# Designing a minibinder for a PepSY domain

The target is a PepSY domain-containing protein from Cytophagales, and the sequence used may be just one domain of it. The binding site lies mostly on beta strands and is rich in aspartate and glutamate.

Target sequence: MRRLLGYFTMILFAGAMIACGDDEEVAGPINEQQAETKALSSLSGTEGTVTSNDVDTTTTNQTFYDVNITTTEGAKIEFEYFTEDGSLKEIEGDSGPFEYEVNPGMGLILFSAAKAIALDSLEAQPGEVLRWALEFDVALDAWVYTFEVMDANSEDFSVRIDATSGTVIQS

The binder has 78 residues and meets the site with its second helix, which carries every position edited here.

Starting design: QRLSLAELYDDLLYRMRFYQRKMEEIDEEEEEAENEDEDGEDDARARRRRRRRARRRRWRYRMAINMIKSAIRLLERA

Co-folded model of the target and the binder:
């Protein structure tokens, strides 16, 4: 009780400092450095180096940072954040090894959980991931992991997974 | 419109070949763009942006092909 109350008071002062941490959901513009920090914070289970950070625009004229990370194992991952508010646009695992962890935030399942679900869906096991992405699907009104996987017979499959529920999306 | 089983297979194969041609078109566009590349950081950023956009488009066609392959496998089991 006393420890919780003291910790709660410390959190209120550090809460003003960590209200800077509430700035992870920054509702205002972000810069290149902030985008790189968000990307590196999402990645764990390995060390990552930012190899490029480029600005691009969508077809609806929204700008975003495309943060490219190479891991110590040589895996390549892209994190895209809208410049206006720092919100996630997309994560893409371009090449492996896919032995890292990604926490996209927003209450979504971790990459490792989605990967296991995708590989477990294969009839011929073991399989392997060839590439993956996480993006918002407007038609489904949901965040979706999409995996390109190869089964034990060298057959390719696409597996889509609802990033909130972990449910494999049919069709 | 009601398709016979043979017509359904032919339609799926036609759609798969259509997406394969789209992937080939992307590859040809990228080859032409690479032949005109220049040195420089601004050019390097432009090249990375173009490659990323091409890679994403190509991947969407690959996913469509994989869905068609899965549909064909289901038909062959029935």
């Amino acid at each position: 009780m006393r420890r919780l109350l003291g910790y709660f008071t410390m959190i209120l002062f550090a809460g003003a400092m960590i209200a800077c941490g509430d700035d992870e959901e920054v509702a205002g513009p972000i810069n290149e450095q902030q985008a790189e920090t968000k990307a590196l914070s999402s990645l764990s289970g390995t060390e990552g180096t930012v190899t490029s950070n480029d600005v691009d625009t969508t077809t609806t004229n929204q700008t975003f940072y495309d943060v490219n990370i190479t891991t110590t194992e040589g895996a390549k991952i892209e994190f895209e954040y809208f410049t206006e508010d720092g919100s996630l646009k997309e994560i893409e695992g371009d090449s492996g090894p896919f032995e890292y962890e990604v926490n996209p935030g927003m209450g979504l399942i971790l990459f490792s959980a989605a990967k296991a679900i995708a590989l477990d869906s294969l009839e011929a096991q073991p399989g392997e991931v060839l590439r993956w992405a996480l993006e918002f699907d407007v038609a489904l009104d949901a965040w979706v992991y999409t995996f390109e996987v190869m089964d034990a017979n060298s057959e390719d499959f696409s597996v889509r997974i609802d990033a909130t529920s972990g449910t494999v999306i049919q069709s | 419109q009601r398709l016979s089983l043979a017509e359904l297979y032919d339609d799926l194969l036609y759609r798969m070949r259509f997406y394969q041609r789209k992937m080939e078109e992307i590859d040809e566009e990228e080859e032409e763009a690479e032949n005109e590349d220049e040195d420089g950081e601004d050019d390097a950023r432009a090249r990375r942006r173009r490659r990323r956009r091409a890679r994403r488009r190509r991947w969407r066609y690959r996913m469509a092909i994989n869905m068609i392959k899965s549909a064909i496998r289901l038909l062959e089991r029935a």

All structures and outcomes below are computer predictions, and real binding may differ.

## 1. Arg49Leu

The binder's Arg49 forms a salt bridge with the target's Asp56 and a hydrogen bond to its Val55 backbone. Does Arg49Leu make the binder bind better?

No, it is predicted to bind worse. Leucine still rests against Asp56 but can make neither polar interaction, which probably explains the drop. Arg49 stays.

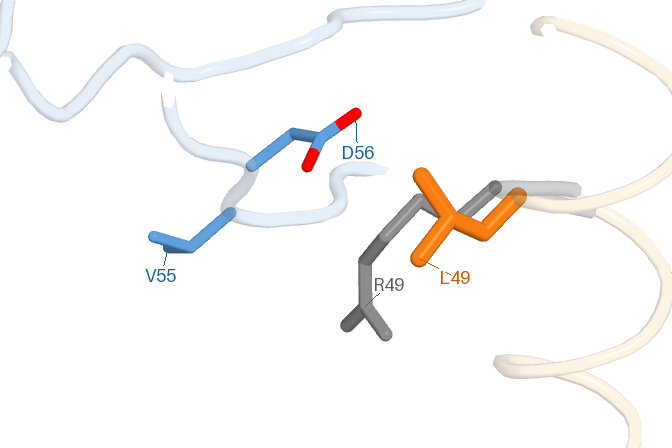
Arg49Leu beside the target's Val55 and Asp56, with the old side chain gray, the new one orange and target residues blue. Only one of the repeated predictions is pictured each time, with dashes for its possible hydrogen bonds; the text follows the consensus of the predictions, so the two can differ.

## 2. Arg45Lys and Arg52Tyr

The binder's Arg45 pairs with the target's Asp54. Its Arg52 lies against the target's Phe64 and forms salt bridges with Asp56, Asp66 and Glu80. Do Arg45Lys and Arg52Tyr favour binding or disfavour it?

They strongly disfavour it in the prediction, and the binder has no reliable placement. Tyrosine removes a charge from an acidic cluster, a plausible cause, but this step cannot separate the edits. Neither is kept.

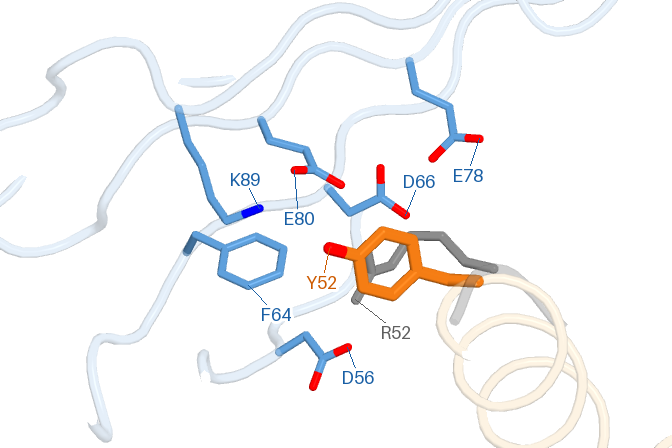
Arg52Tyr, overlaid on the earlier pose, near the target's Asp56, Phe64, Asp66 and Glu80.

## 3. Arg52Lys and Arg56Thr

One turn along from Arg52 and its acidic cluster, the binder's Arg56 pairs with the target's Glu90, Glu92 and Glu135. What verdict would you give Arg52Lys with Arg56Thr?

Unfavourable; predicted binding falls sharply. Lys52 shifts its salt bridges to the target's Glu78, Glu80 and Glu92, while Thr56 finds no lasting partner. Either the shift or the lost charge could be responsible, and both edits are dropped.

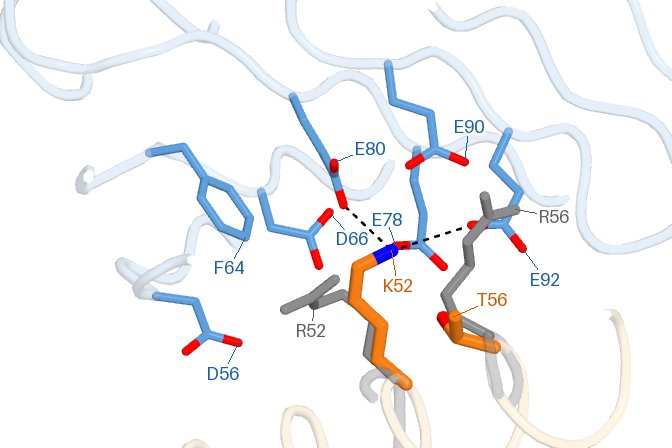
Arg52Lys and Arg56Thr among the target's Asp66, Glu78, Glu80, Glu90 and Glu92.

## 4. Arg56Leu

Here the binder's Arg56, partner of the target's Glu90, Glu92 and Glu135, changes alone. Does Arg56Leu improve binding?

No, it is expected to bind far worse, and its position on the target becomes uncertain. Leucine suits a helix but offers these carboxylates no charge, which is the likely problem. Arg56 stays.

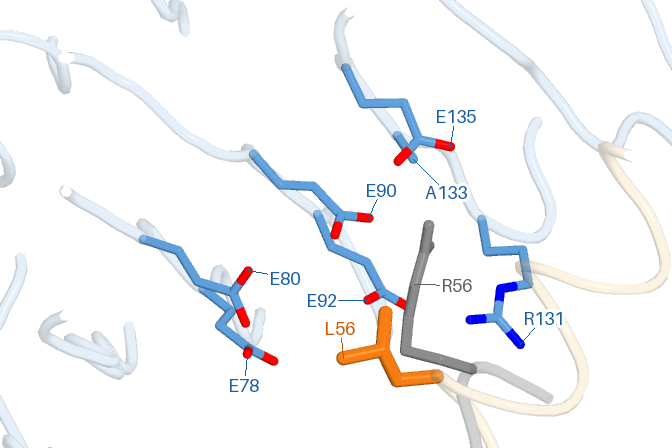
Arg56Leu near the target's Glu90, Glu92 and Glu135.

## 5. Met63Phe and Arg73Val

The binder's Met63 leans on the target's Thr146. Its Arg73 pairs with the target's Glu155 and lies against Phe157. Do Met63Phe and Arg73Val help or hinder?

They greatly hinder predicted binding, and no dependable complex emerges. A rigid ring may fit poorly where flexible methionine sat, and valine cannot form a salt bridge, but their shares of the loss are unknown. Both are discarded.

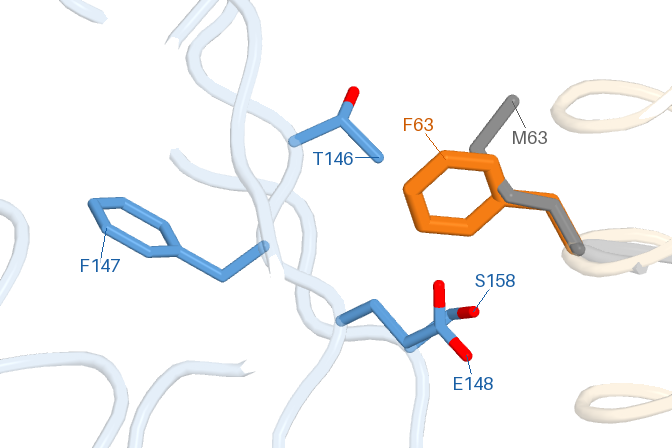
Met63Phe, overlaid on the earlier pose, near the target's Thr146, Glu148 and Ser158.

## 6. Arg55Tyr

The binder's Arg55 forms salt bridges with the target's Glu78 and Asp94, while lying against the like-charged Arg131. How would you judge Arg55Tyr?

Unfavourable; computed binding drops steeply, with no trustworthy pose. Pairing with the acids seems to matter more than any relief from repulsion by Arg131. Arg55 stays.

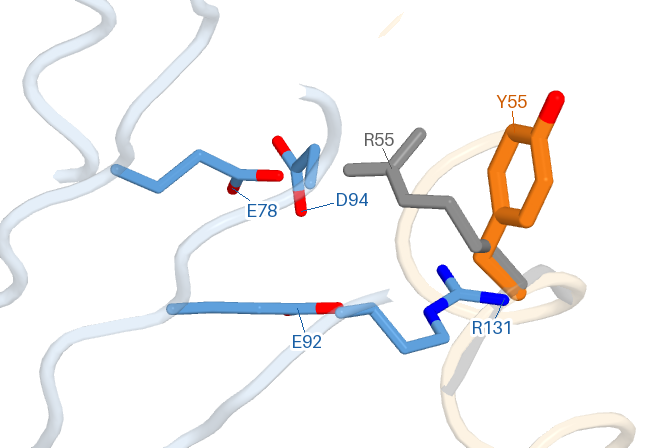
Arg55Tyr, overlaid on the earlier pose, near the target's Glu78, Asp94 and Arg131.

## 7. Trp59Phe and Ser70Gln

The binder's Trp59 covers the target's Arg131, Trp132, Ala133 and Thr146 and hydrogen-bonds to Glu148. Its Ser70 only grazes the target's Phe157. Do Trp59Phe and Ser70Gln make it bind better?

Yes, predicted binding goes up. Phe59 covers the same patch and touches Glu148 without the hydrogen bond. The longer Gln70 lies against Phe157 and hydrogen-bonds to the backbone of the target's Ser158. A neater ring fit or the extra reach could explain the gain. Both edits enter the best design so far.

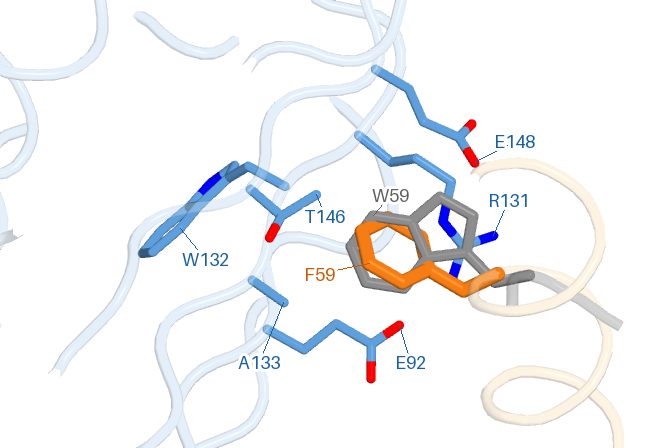
Trp59Phe against the target's Arg131, Trp132, Ala133, Thr146 and Glu148.

## 8. Arg52Met and Arg73Ser

The binder's Arg52 still pairs with the target's Asp56, Asp66 and Glu80, and its Arg73 with Glu155. Do Arg52Met and Arg73Ser favour binding or disfavour it?

They heavily disfavour it in the model, which cannot place the binder with confidence. Losing salt bridges in separate parts of the site is a likely cause, though either edit might suffice. Neither is kept.

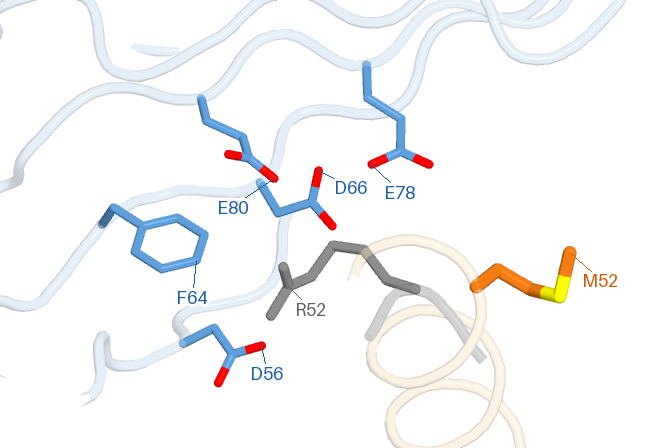
Arg52Met near the target's Asp56, Phe64, Asp66 and Glu80.

## 9. Arg62His

The binder's Arg62 rests against the target's Glu148. What verdict would you give Arg62His?

Unfavourable; predicted binding goes down a long way. Yet histidine still touches Glu148 and adds hydrogen bonds to it and to the target's Asp156, so the contacts do not explain the result. Histidine is mostly neutral, and the lost charge may matter. Arg62 stays.

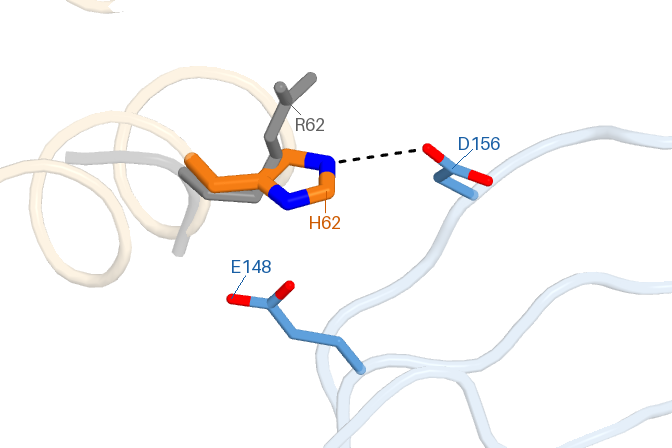
Arg62His beside the target's Glu148 and Asp156.

## 10. Arg48Asn and Arg52Glu

The binder's Arg48 touches the target's Ser52 and pairs with its Asp54, while the binder's Arg52 faces the cluster around Asp66. Do Arg48Asn and Arg52Glu strengthen binding?

No, the prediction is much weaker and gives no settled pose. Asparagine removes a charge, and glutamate reverses one among acids that probably repel it. Their separate costs are unknown, and both are dropped.

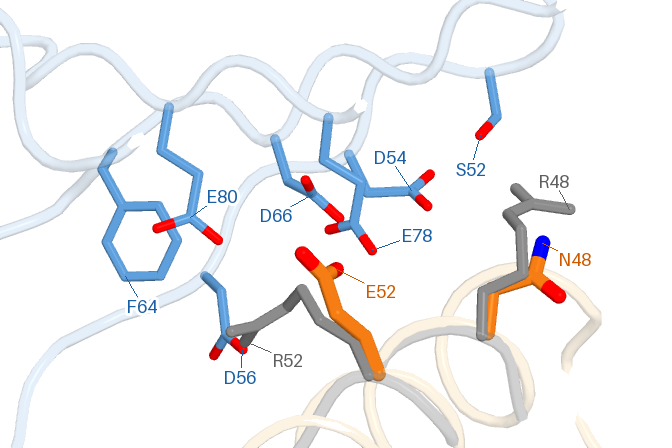
Arg48Asn and Arg52Glu, overlaid on the earlier pose, near the target's Ser52, Asp54, Asp56, Asp66 and Glu80.

## 11. Arg52Tyr

Now the binder's Arg52, which touches the target's Phe64 and pairs with Asp56, Asp66 and Glu80, changes alone. Does Arg52Tyr help or hinder?

It badly hinders predicted binding, leaving the pose in doubt. An aromatic neighbour for Phe64 apparently cannot replace the salt bridges. This edit could therefore account for step 2 by itself. Arg52 stays.

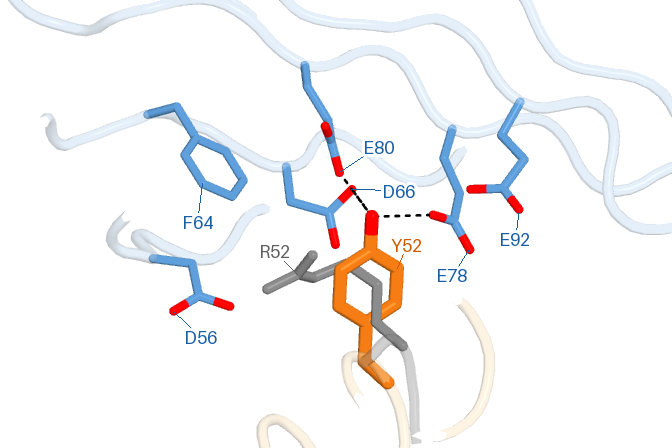
Arg52Tyr near the target's Asp56, Phe64, Asp66 and Glu80.

## 12. Arg49Asp

In the best design so far, the binder's Arg49 lies against the target's Asp56 and hydrogen-bonds to its Val55 backbone. How would you judge Arg49Asp?

Unfavourable; expected binding falls far, and no convincing complex forms. Leucine here merely lost the polar contacts, whereas aspartate also brings negative charge toward Asp56, which may explain the larger loss. Arg49 stays.

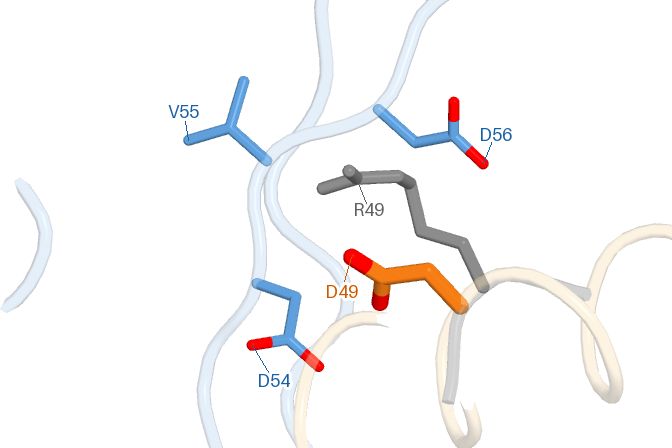
Arg49Asp, overlaid on the earlier pose, near the target's Asp54, Val55 and Asp56.

## 13. Arg56Asn

The binder's Arg56 now pairs with the target's Glu90 and sits near its like-charged Lys89. Does Arg56Asn make the binder bind better?

No, it is predicted to bind much worse. Asparagine only brushes the target's Glu92 and Arg131. Together with the leucine result, this suggests that polarity alone is not enough and that the position needs charge and reach. Arg56 stays.

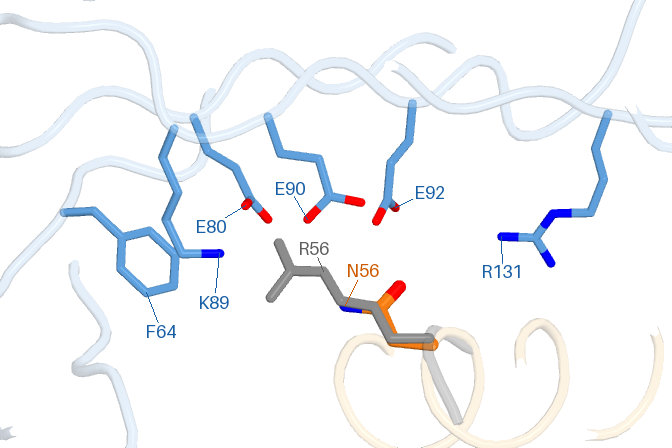
Arg56Asn near the target's Lys89, Glu90, Glu92 and Arg131.

## 14. Arg55Phe

The binder's Arg55 pairs with the target's Glu78 and Asp94, and also rests against the latter. Does Arg55Phe favour binding or disfavour it?

It strongly disfavours modelled binding, and the binder's placement is unreliable. As with tyrosine, a neutral ring appears to be a poor substitute for a positive charge between these acids. Arg55 stays.

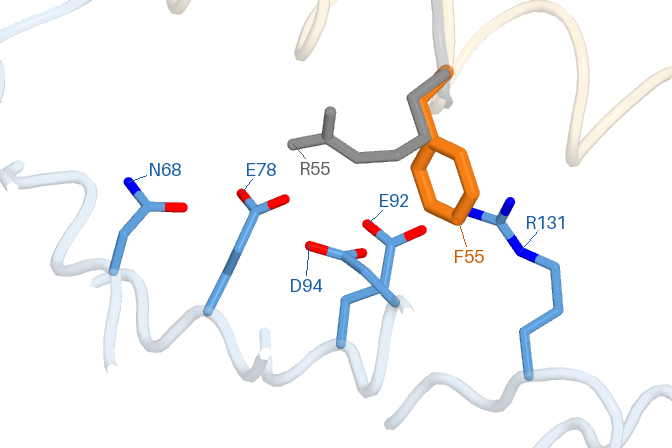
Arg55Phe, overlaid on the earlier pose, near the target's Glu78, Glu92, Asp94 and Arg131.

## 15. Phe59Asn

The binder's Phe59 covers the target's Arg131, Trp132, Ala133, Thr146 and Glu148. What verdict would you give Phe59Asn?

Unfavourable; predicted binding drops sharply, and no clear pose remains. Both tryptophan and phenylalanine can cover this less polar patch, whereas asparagine is probably too small and polar. Phe59 stays.

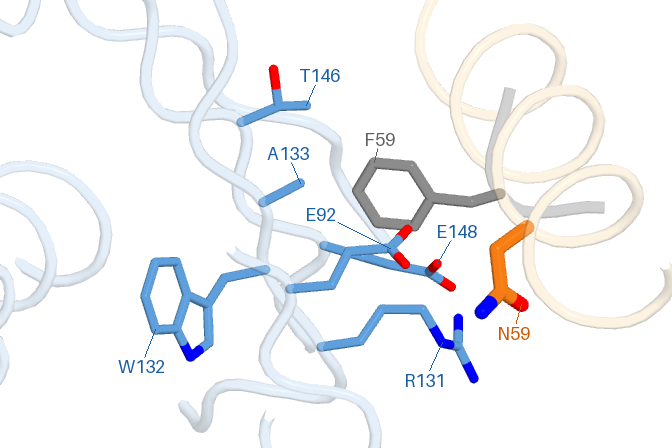
Phe59Asn near the target's Arg131, Trp132, Ala133 and Thr146.

## 16. Arg56Lys

The binder's Arg56 still pairs with the target's Glu90, close to Lys89. Does Arg56Lys improve binding?

Yes, binding is predicted to rise. Lysine forms salt bridges with the target's Glu78, Glu80, Glu90 and Glu92, and the binder's Arg55 also gains one with Glu92. Lysine keeps the charge that leucine, threonine and asparagine lack, and its compact tip may fit among the acids better than arginine's broad one. The edit joins the best design so far.

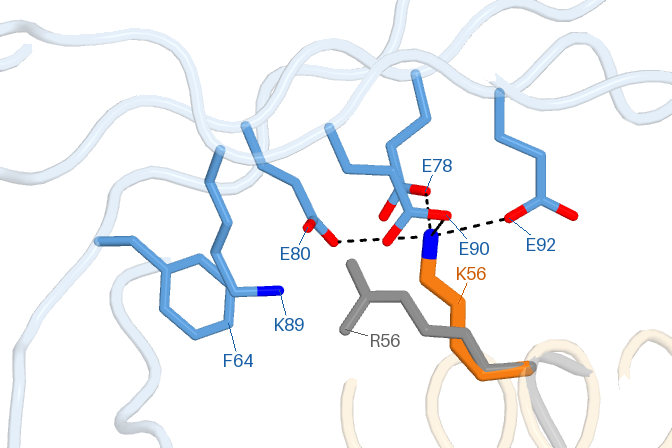
Arg56Lys among the target's Glu78, Glu80, Glu90 and Glu92.

## 17. Arg45Lys

The binder's Arg45 now makes only glancing contact with the target's Asp54. Does Arg45Lys help or hinder?

Neither, it seems; predicted binding stays about the same. Lysine skims Asp54 just as lightly, probably because this position is at the edge of the interface. That further points to tyrosine as the cause in step 2. Arg45 stays.

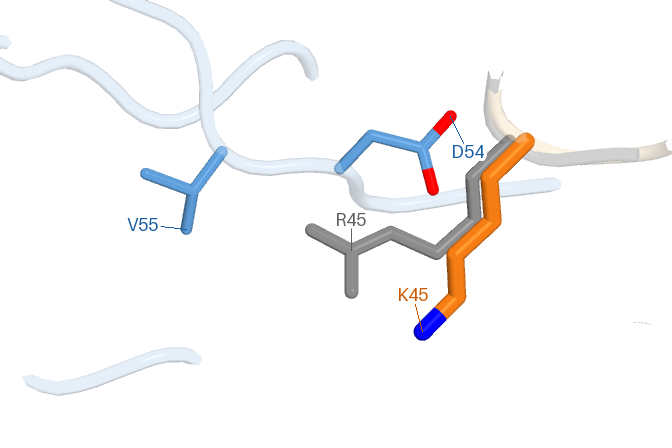
Arg45Lys near the target's Asp54 and Val55.

## What this target wants from a binder

The best design overall comes from step 16 and carries Arg56Lys, Trp59Phe and Ser70Gln. It is predicted to bind better than the start, with a confidently modelled interface.

Final design: QRLSLAELYDDLLYRMRFYQRKMEEIDEEEEEAENEDEDGEDDARARRRRRRRARKRRFRYRMAINMIKQAIRLLERA

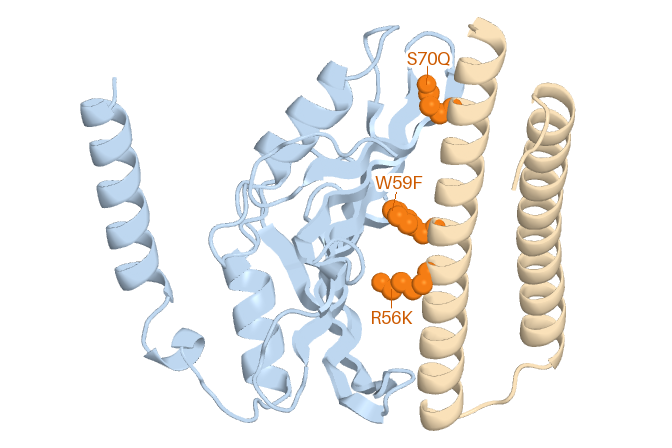
The final complex, with the target pale blue, the binder pale orange and side chains that differ from the start as orange spheres.

The predictions favour a helix that presents long, positively charged side chains to the acidic strands. On the binder, that means Arg49 facing the target's Asp56, Arg52 among Asp56, Asp66 and Glu80, and Arg55 beside Glu78, Glu92 and Asp94. Binder position 56 prefers lysine, which reaches the glutamates around the target's Glu90, while position 62 does better with arginine than histidine near Glu148. Position 45 accepts arginine or lysine.

Binder position 59 calls for an aromatic ring over the target's Arg131, Trp132, Ala133 and Thr146. Phenylalanine there is favoured together with Gln70, although the glutamine's contacts do not persist in the final model. The binder's Arg48, Arg53, Met63, Asn66, Met67, Arg73 and Arg77 extend the interface, but none is tested alone.

The predictions argue against neutral or acidic replacements at binder positions 49, 52, 55 and 56, and against a small polar residue in place of the ring at 59.